User: Which surface of the target does this antibody Fv cover? The target is a transcriptional regulator from Pseudomonadota, possibly just one domain of it.

Target sequence: MTNEVVAAHQDAMLKRLARVEGQVRGLQAMIRRGDDCEAIAQQFSASRKALDRAYQQMLMCLVEEAMLDPQQDPAATLERVRAIFTKYS

Starting design: VH: QVQLVQSGAEVKKPGASVKVSCKASGYDFEDGWIHWVRQAPGQGLEWMGWINISNDNANYAQKVQGRVTMTADTSTSTAYMDLRSLRSDDTAVYYCAREDYWTHSEVWGQGTTVTVSS VL: DIVMTQTPLSLSVTPGQPASISCKSSQSLLLLLTIPDLYWYLQKPGQPPQLLIYEDDNRASGVPDRFSGSGSGTDFTLKISRVEAEDVGIYYCMQEFVIYNTFGQGTKVEIK

Predicted complex (target, then binder):
Amino acid sequence: MTNEVVAAHQDAMLKRLARVEGQVRGLQAMIRRGDDCEAIAQQFSASRKALDRAYQQMLMCLVEEAMLDPQQDPAATLERVRAIFTKYS
Amino acid sequence: QVQLVQSGAEVKKPGASVKVSCKASGYDFEDGWIHWVRQAPGQGLEWMGWINISNDNANYAQKVQGRVTMTADTSTSTAYMDLRSLRSDDTAVYYCAREDYWTHSEVWGQGTTVTVSS
Amino acid sequence: DIVMTQTPLSLSVTPGQPASISCKSSQSLLLLLTIPDLYWYLQKPGQPPQLLIYEDDNRASGVPDRFSGSGSGTDFTLKISRVEAEDVGIYYCMQEFVIYNTFGQGTKVEIK
Repeated sequence: MTNEVVAAHQDAMLKRLARVEGQVRGLQAMIRRGDDCEAIAQQFSASRKALDRAYQQMLMCLVEEAMLDPQQDPAATLERVRAIFTKYS
Repeated sequence: QVQLVQSGAEVKKPGASVKVSCKASGYDFEDGWIHWVRQAPGQGLEWMGWINISNDNANYAQKVQGRVTMTADTSTSTAYMDLRSLRSDDTAVYYCAREDYWTHSEVWGQGTTVTVSS
Repeated sequence: DIVMTQTPLSLSVTPGQPASISCKSSQSLLLLLTIPDLYWYLQKPGQPPQLLIYEDDNRASGVPDRFSGSGSGTDFTLKISRVEAEDVGIYYCMQEFVIYNTFGQGTKVEIK
């Protein structure tokens, strides 16, 4: 990856994490107010989904780095990708 | 109340530049991301890029890469989109937008009409 | 390049009847390796766009429950269970894909 592509992926990750951070603070406010449990559960579920998407985008960054490495053959790249998903999913 | 207020309409000639401003109010303009989206007359929405307010890093759509610069000034709570080497097909309404992380909503500016004609 | 294709491009609906809009992505391989975020927007006449659906199927704040999103991978659907006069406008899907965002071409919804 070029330095510009790496920086763009990092910034996209920070954006997704800022979204999760805001959602968690919103959940805390809902709990402090005593909002309805179902409403809290729905926002909790949305926050978990948002974090999962940030995590999977990070995994995709690792996969892209592995696939763009000119020094690796395709078989080694595929094995590395499988290892990433085995360990982190 | 969170608002984004954009600069007024612009008329430009081909080859010129335009700088559209987007002033935020109703929250601390310390961080977050501002997106820029344009819409040519009678056409759909086209995403142009975003800027990360906290570090001034911007990411641009490929179609406008090399002609656009997005910046922010936290002292005036204002984001800017500067589009250079204007062509007639850059005629559009330009919008700024930001995500409101707390409420699962978005705030959009009112739009700035940019007309490029000889 | 990723292209988001909406169908239909135009819809005339009798008030109170359902409406359905499809959004399809041209890029399948990278979407198998990532979970893209799909968003739906409504642009009412003379207004900026407003967010309806985020993260494929979550309603944004203040959006009525007659709006629902579904789908995954390359195929997504927005449904309006009962169209009202205030729902008139142009609907856009938008995919947040890694470092780029892409809008569909739009679907105009009108009342008969």

Expert: It covers a helical face rich in lysine and arginine, interspersed with alanines, glutamines and other side chains. Every structure and outcome here is computed, and nothing rests on a binding measurement. Binder residues carry HC or LC for the heavy or light chain, and all others are the target's. Numbering is sequential along each chain.

User: What happens with HC N55S and LC E96G?

Expert: This mutant is predicted to bind worse than the start, which remains the incumbent. HC position 55 only grazes Asp11 either way, but LC Gly96 gives up salt bridges to Lys15, Arg16 and Arg19. That loss plausibly outweighs gains such as a bridge from LC Glu55 to Arg19, though neither substitution is isolated.

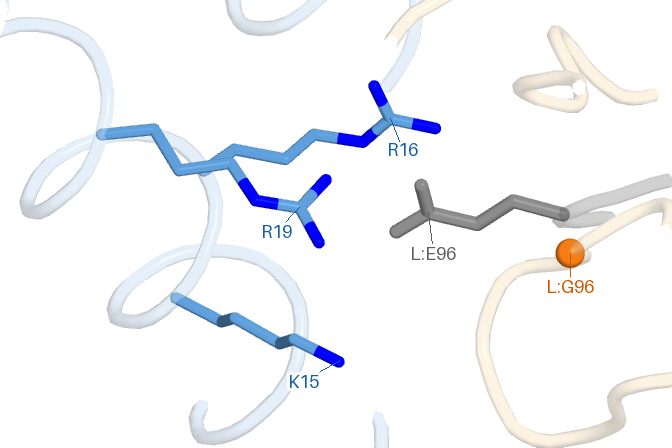
LC E96G beside target Lys15, Arg16 and Arg19, with the old side chain gray, the new one orange and target residues blue. The close-ups each come from a single predicted structure, whose polar contacts are dashed; only those that persist from model to model count as bonds in the text.

User: And HC E99Y with LC V98Q/I99V?

Expert: The calculation disfavors it. In the incumbent, HC Glu99 pairs with Arg19, LC Val98 rests against His9, and LC Ile99 covers Ala8 and His9. The mutant cannot be placed reliably, so what becomes of those contacts is unknown.

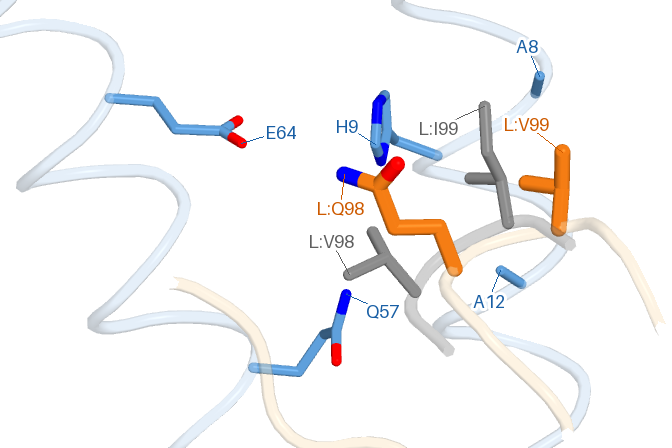
LC V98Q/I99V with target Ala8, His9, Ala12, Gln57 and Glu64.

User: What about LC E55Y/D56L?

Expert: Predicted binding is about the same, so the incumbent stays. LC Leu56 loses the salt bridge to Arg53, while LC Tyr55 trades a backbone hydrogen bond to Lys49 for packing against Lys49 and Ala50. New contacts, including LC Tyr54 against Ala46, may offset the losses.

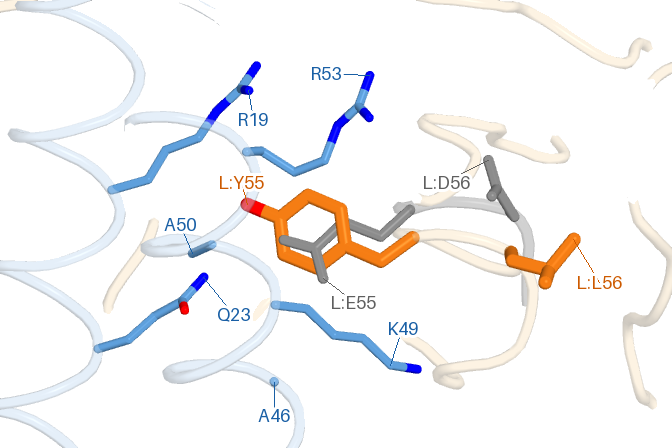
LC E55Y/D56L near target Ala46, Lys49, Ala50 and Arg53.

User: How does LC I99V do alone?

Expert: The calculation has no real preference. The shorter side chain keeps Ala8 but no longer reaches His9, which suggests that this contact adds little.

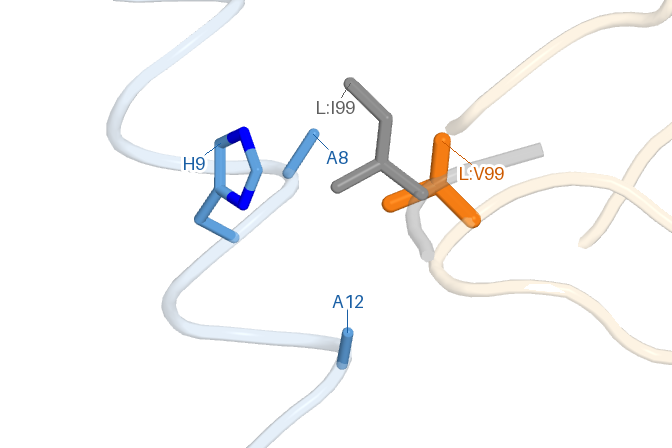
LC I99V beside target Ala8, His9 and Ala12.

User: And LC P36W?

Expert: It comes out level with the incumbent. This position hydrogen-bonds to Arg53 through its backbone, which tryptophan does as well as proline.

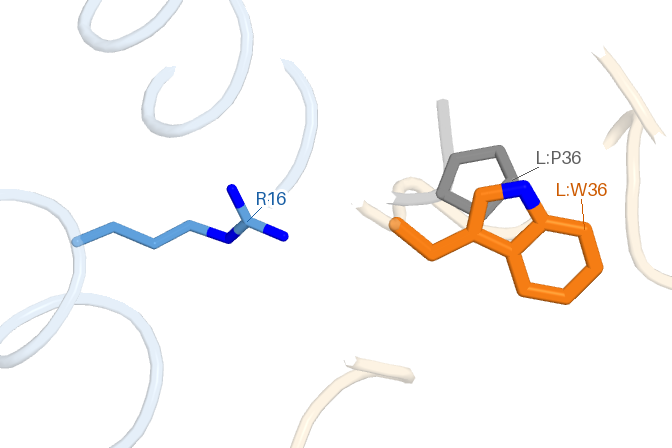
LC P36W near target Arg16.

User: What does LC E55W do?

Expert: It is disfavored by the calculation. LC Glu55 makes a backbone hydrogen bond to Lys49, but the mutant has no dependable structure for comparison. Tyrosine is tolerated here alongside LC D56L, so the larger indole may simply fit poorly.

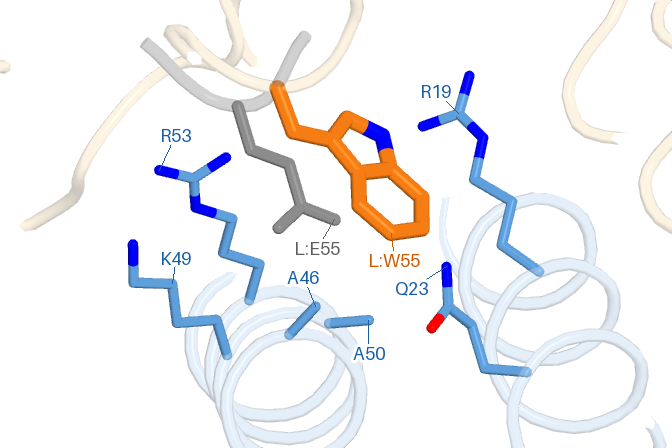
LC E55W among target Ala46, Lys49, Ala50 and Arg53.

User: How about LC V98S?

Expert: Worse binding is predicted. Valine lies against His9 and hydrogen-bonds to Gln57 through its backbone, whereas serine only brushes them. The bond from LC Pro36 to Arg53 also goes, so the branched nonpolar side chain may help seat the light chain.

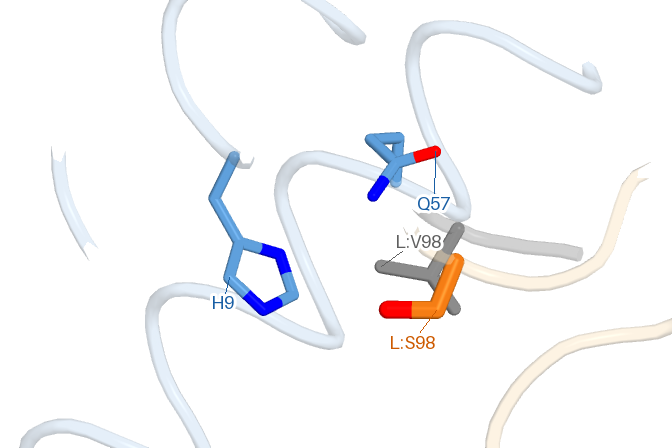
LC V98S with target His9 and Gln57.

User: What comes of HC Y101F with LC I35P/D57S?

Expert: The prediction hardly moves, and the start is still the incumbent. HC Phe101 covers Ala18 and Arg19 as tyrosine does. LC Pro35 loses most of the packing against Arg53 and Gln56, and LC Ser57 gives up the Lys49 salt bridge. The contacts do not explain why this costs so little.

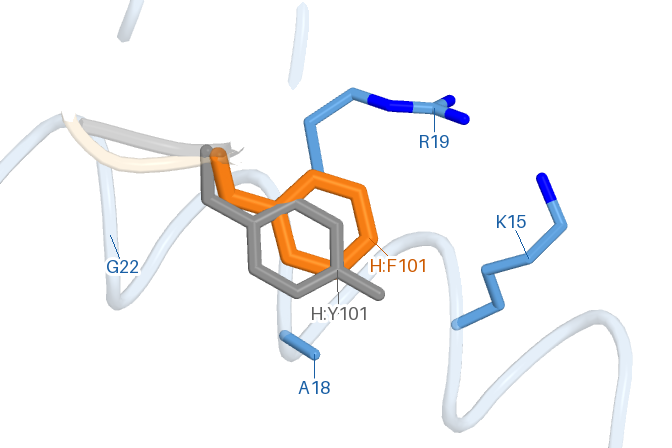
HC Y101F beside target Lys15, Ala18, Arg19 and Gly22.

User: And HC N57K with LC I35P?

Expert: This pair is favored by the calculation and becomes the incumbent. HC Asn57 scarcely reaches Asp11, but the longer, positive lysine lies against it and forms a salt bridge, while HC Asn59 gains a hydrogen bond to it. LC Pro35 keeps the packing against Gln56 but not Arg53. The new charge pair is a plausible contributor, though neither substitution appears alone.

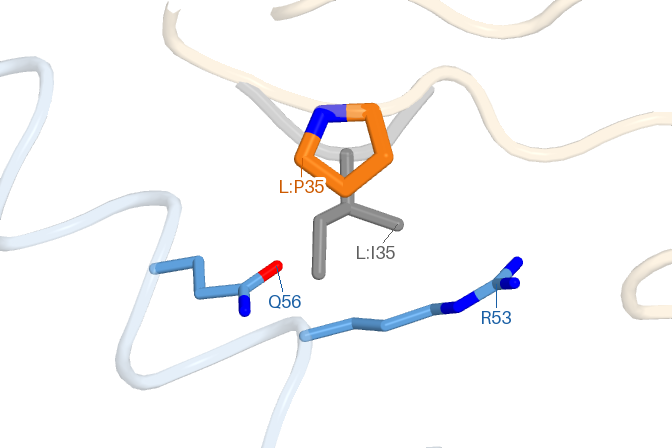
LC I35P beside target Arg53 and Gln56.

User: What about HC W50S/Y101F with LC Y39P?

Expert: The mutant is predicted to bind worse than the new incumbent. HC Ser50 loses the tryptophan's contact with Asp11, LC Pro39 loses a faint one with Arg19, and HC Glu99 no longer pairs with Lys15. HC Phe101 keeps its packing, so removing the other aromatic rings may be the cost.

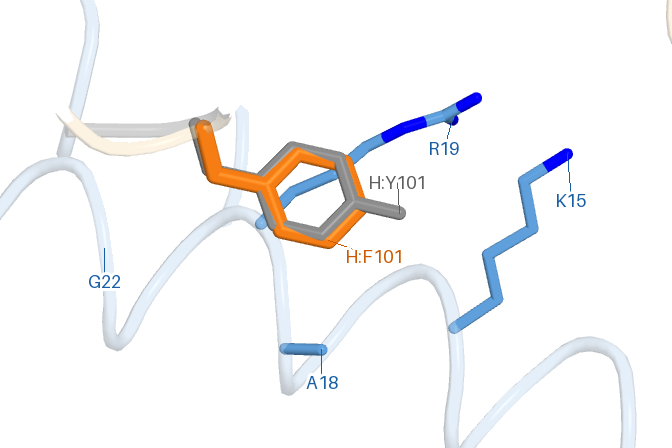
HC Y101F with target Lys15, Ala18, Arg19 and Gly22.

User: How does HC W33Y fare with LC P36S/N101Y?

Expert: It is predicted to bind better, and all three substitutions carry forward. HC Tyr33 exchanges broad packing over Leu14, Lys15 and Ala18 for contact with Lys15 and a hydrogen bond to its backbone. LC Tyr101 hydrogen-bonds to Lys15, where asparagine has no lasting contact, and LC Ser36 restores a backbone bond to Arg53. HC His35 and HC Trp50 also engage Lys15, although LC Glu96 releases it. Surrounding that lysine may explain the gain, but the credit belongs to the set.

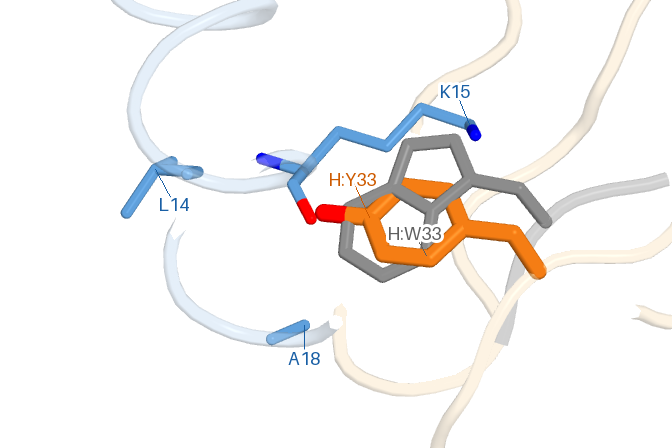
HC W33Y beside target Leu14, Lys15 and Ala18.

User: And LC L33F?

Expert: The calculation neither favors nor disfavors it, so leucine stays. Leucine sits against Met60 while phenylalanine only skims it, suggesting that close packing there matters little.

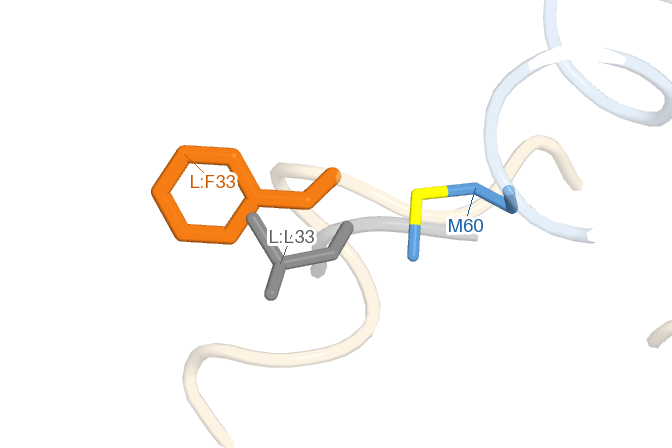
LC L33F beside target Met60.

User: What does HC W102E do?

Expert: The calculation favors it, making it the incumbent. Glutamate keeps the tryptophan's contacts with Arg25 and Gly26 and adds a salt bridge to Arg25. That charge match apparently outweighs losing the links from HC His35 to Lys15 and from HC Glu99 to Arg19.

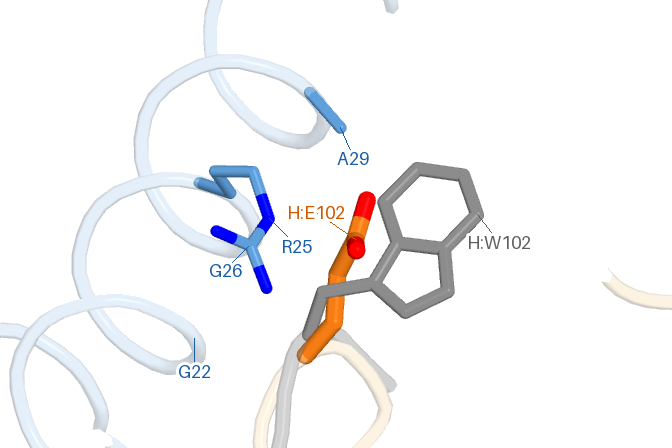
HC W102E with target Gly22, Arg25, Gly26 and Ala29.

User: What about HC Y33N with LC S36R/E96G?

Expert: Far worse binding is predicted. No trustworthy placement emerges, so any explanation is tentative. The substitutions remove the ring against Lys15 and the acid paired with Arg16 and Arg19, and put arginine at a position that bonds to Arg53. A more positive binder surface probably suits this basic patch poorly.

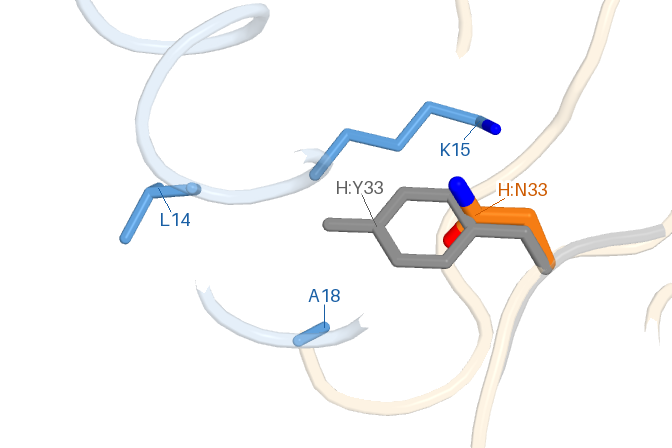
HC Y33N laid onto the incumbent's pose, with target Leu14, Lys15 and Ala18.

User: And HC Y101F by itself?

Expert: Predicted binding is essentially unchanged, and tyrosine stays. Phenylalanine still covers Arg19 and Gly22 and adds Lys15 and Ala18, while nearby polar contacts rearrange. The hydroxyl seems dispensable.

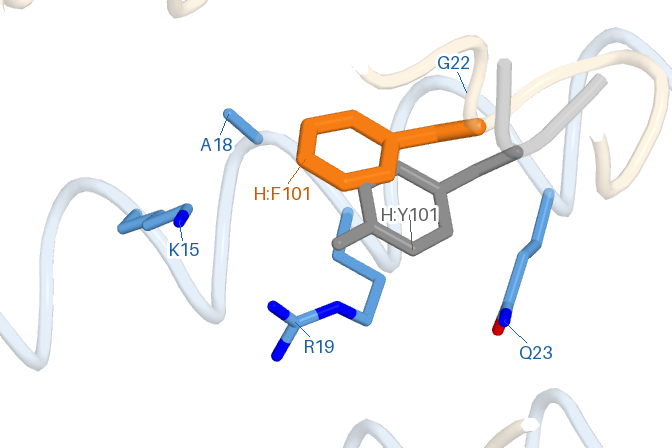
HC Y101F among target Lys15, Ala18, Arg19, Gly22 and Gln23.

User: How about HC Y33L with LC D37E?

Expert: This mutant is disfavored by the calculation. HC Leu33 still touches Lys15 but has no hydroxyl to bond with its backbone. LC Glu37 keeps the salt bridges to Arg16 and Arg53 but loses Arg19, and LC Glu55 loses contacts with Ala46 and Ala50. Either substitution could be responsible.

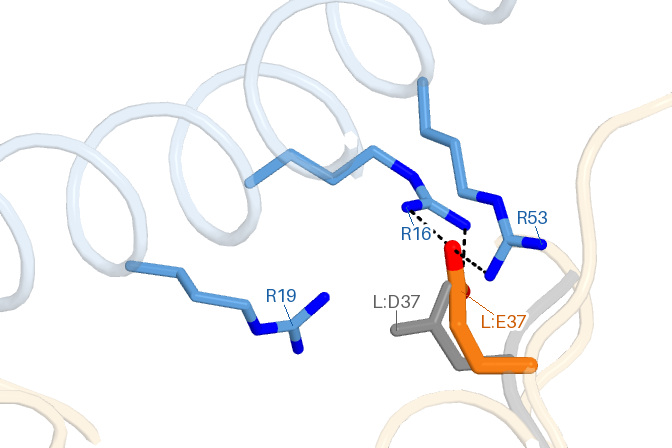
LC D37E with target Arg16, Arg19 and Arg53.

User: What happens with HC H104D and LC S36E?

Expert: The pair roughly ties with the incumbent and is not kept. HC Asp104 retains the hydrogen bond to Gln43, loses the packing there and adds a bond to Gln23. LC Glu36 keeps the backbone bond to Arg53. Arg19 swaps LC Asp37 for HC Glu99 and LC Glu55, so gains and losses may cancel.

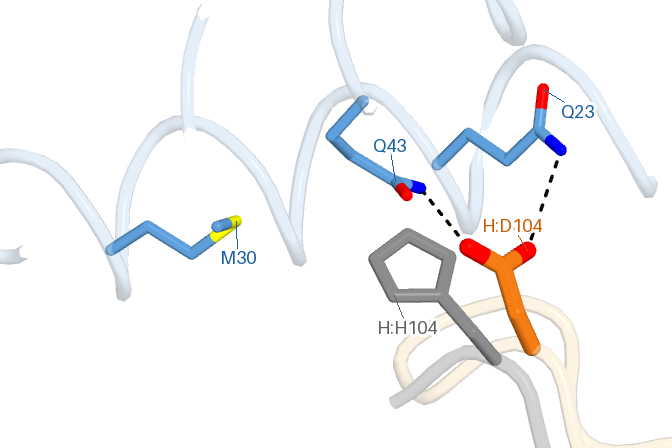
HC H104D near target Gln23, Met30 and Gln43.

User: Which design is best overall, and what does this target want?

Expert: The best design carries HC W33Y/N57K/W102E and LC I35P/P36S/N101Y. It is predicted to bind far better than the start, with moderate confidence in the modelled interface.

Final design: VH: QVQLVQSGAEVKKPGASVKVSCKASGYDFEDGYIHWVRQAPGQGLEWMGWINISNDKANYAQKVQGRVTMTADTSTSTAYMDLRSLRSDDTAVYYCAREDYETHSEVWGQGTTVTVSS VL: DIVMTQTPLSLSVTPGQPASISCKSSQSLLLLLTPSDLYWYLQKPGQPPQLLIYEDDNRASGVPDRFSGSGSGTDFTLKISRVEAEDVGIYYCMQEFVIYYTFGQGTKVEIK

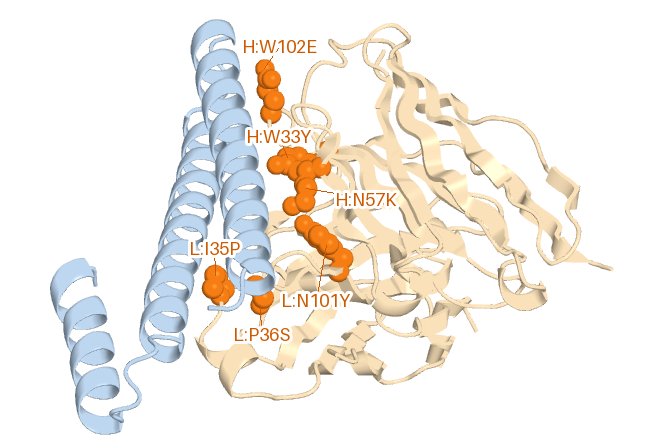
The final complex, with the target pale blue, the binder pale orange and side chains that differ from the start as orange spheres.

The predictions favor charges placed opposite their partners: LC Asp37 and LC Glu96 at Arg16 and Arg19, HC Glu102 at Arg25, and HC Lys57 at Asp11. Around Lys15 they favor aromatic packing and polar contacts from HC Tyr33, HC Trp50, HC Glu99 and LC Tyr101. Of these, only HC Glu102 is supported by a single substitution, and the rest are inferred from combinations.

LC position 98 does better with valine than serine, HC position 101 accepts tyrosine or phenylalanine, and LC position 36, which bonds through its backbone, tolerates varied side chains. Extra acids do not automatically help. The predictions argue against tryptophan at LC position 55, and against combinations that strip the rings around Lys15 or the acids facing the central basic cluster.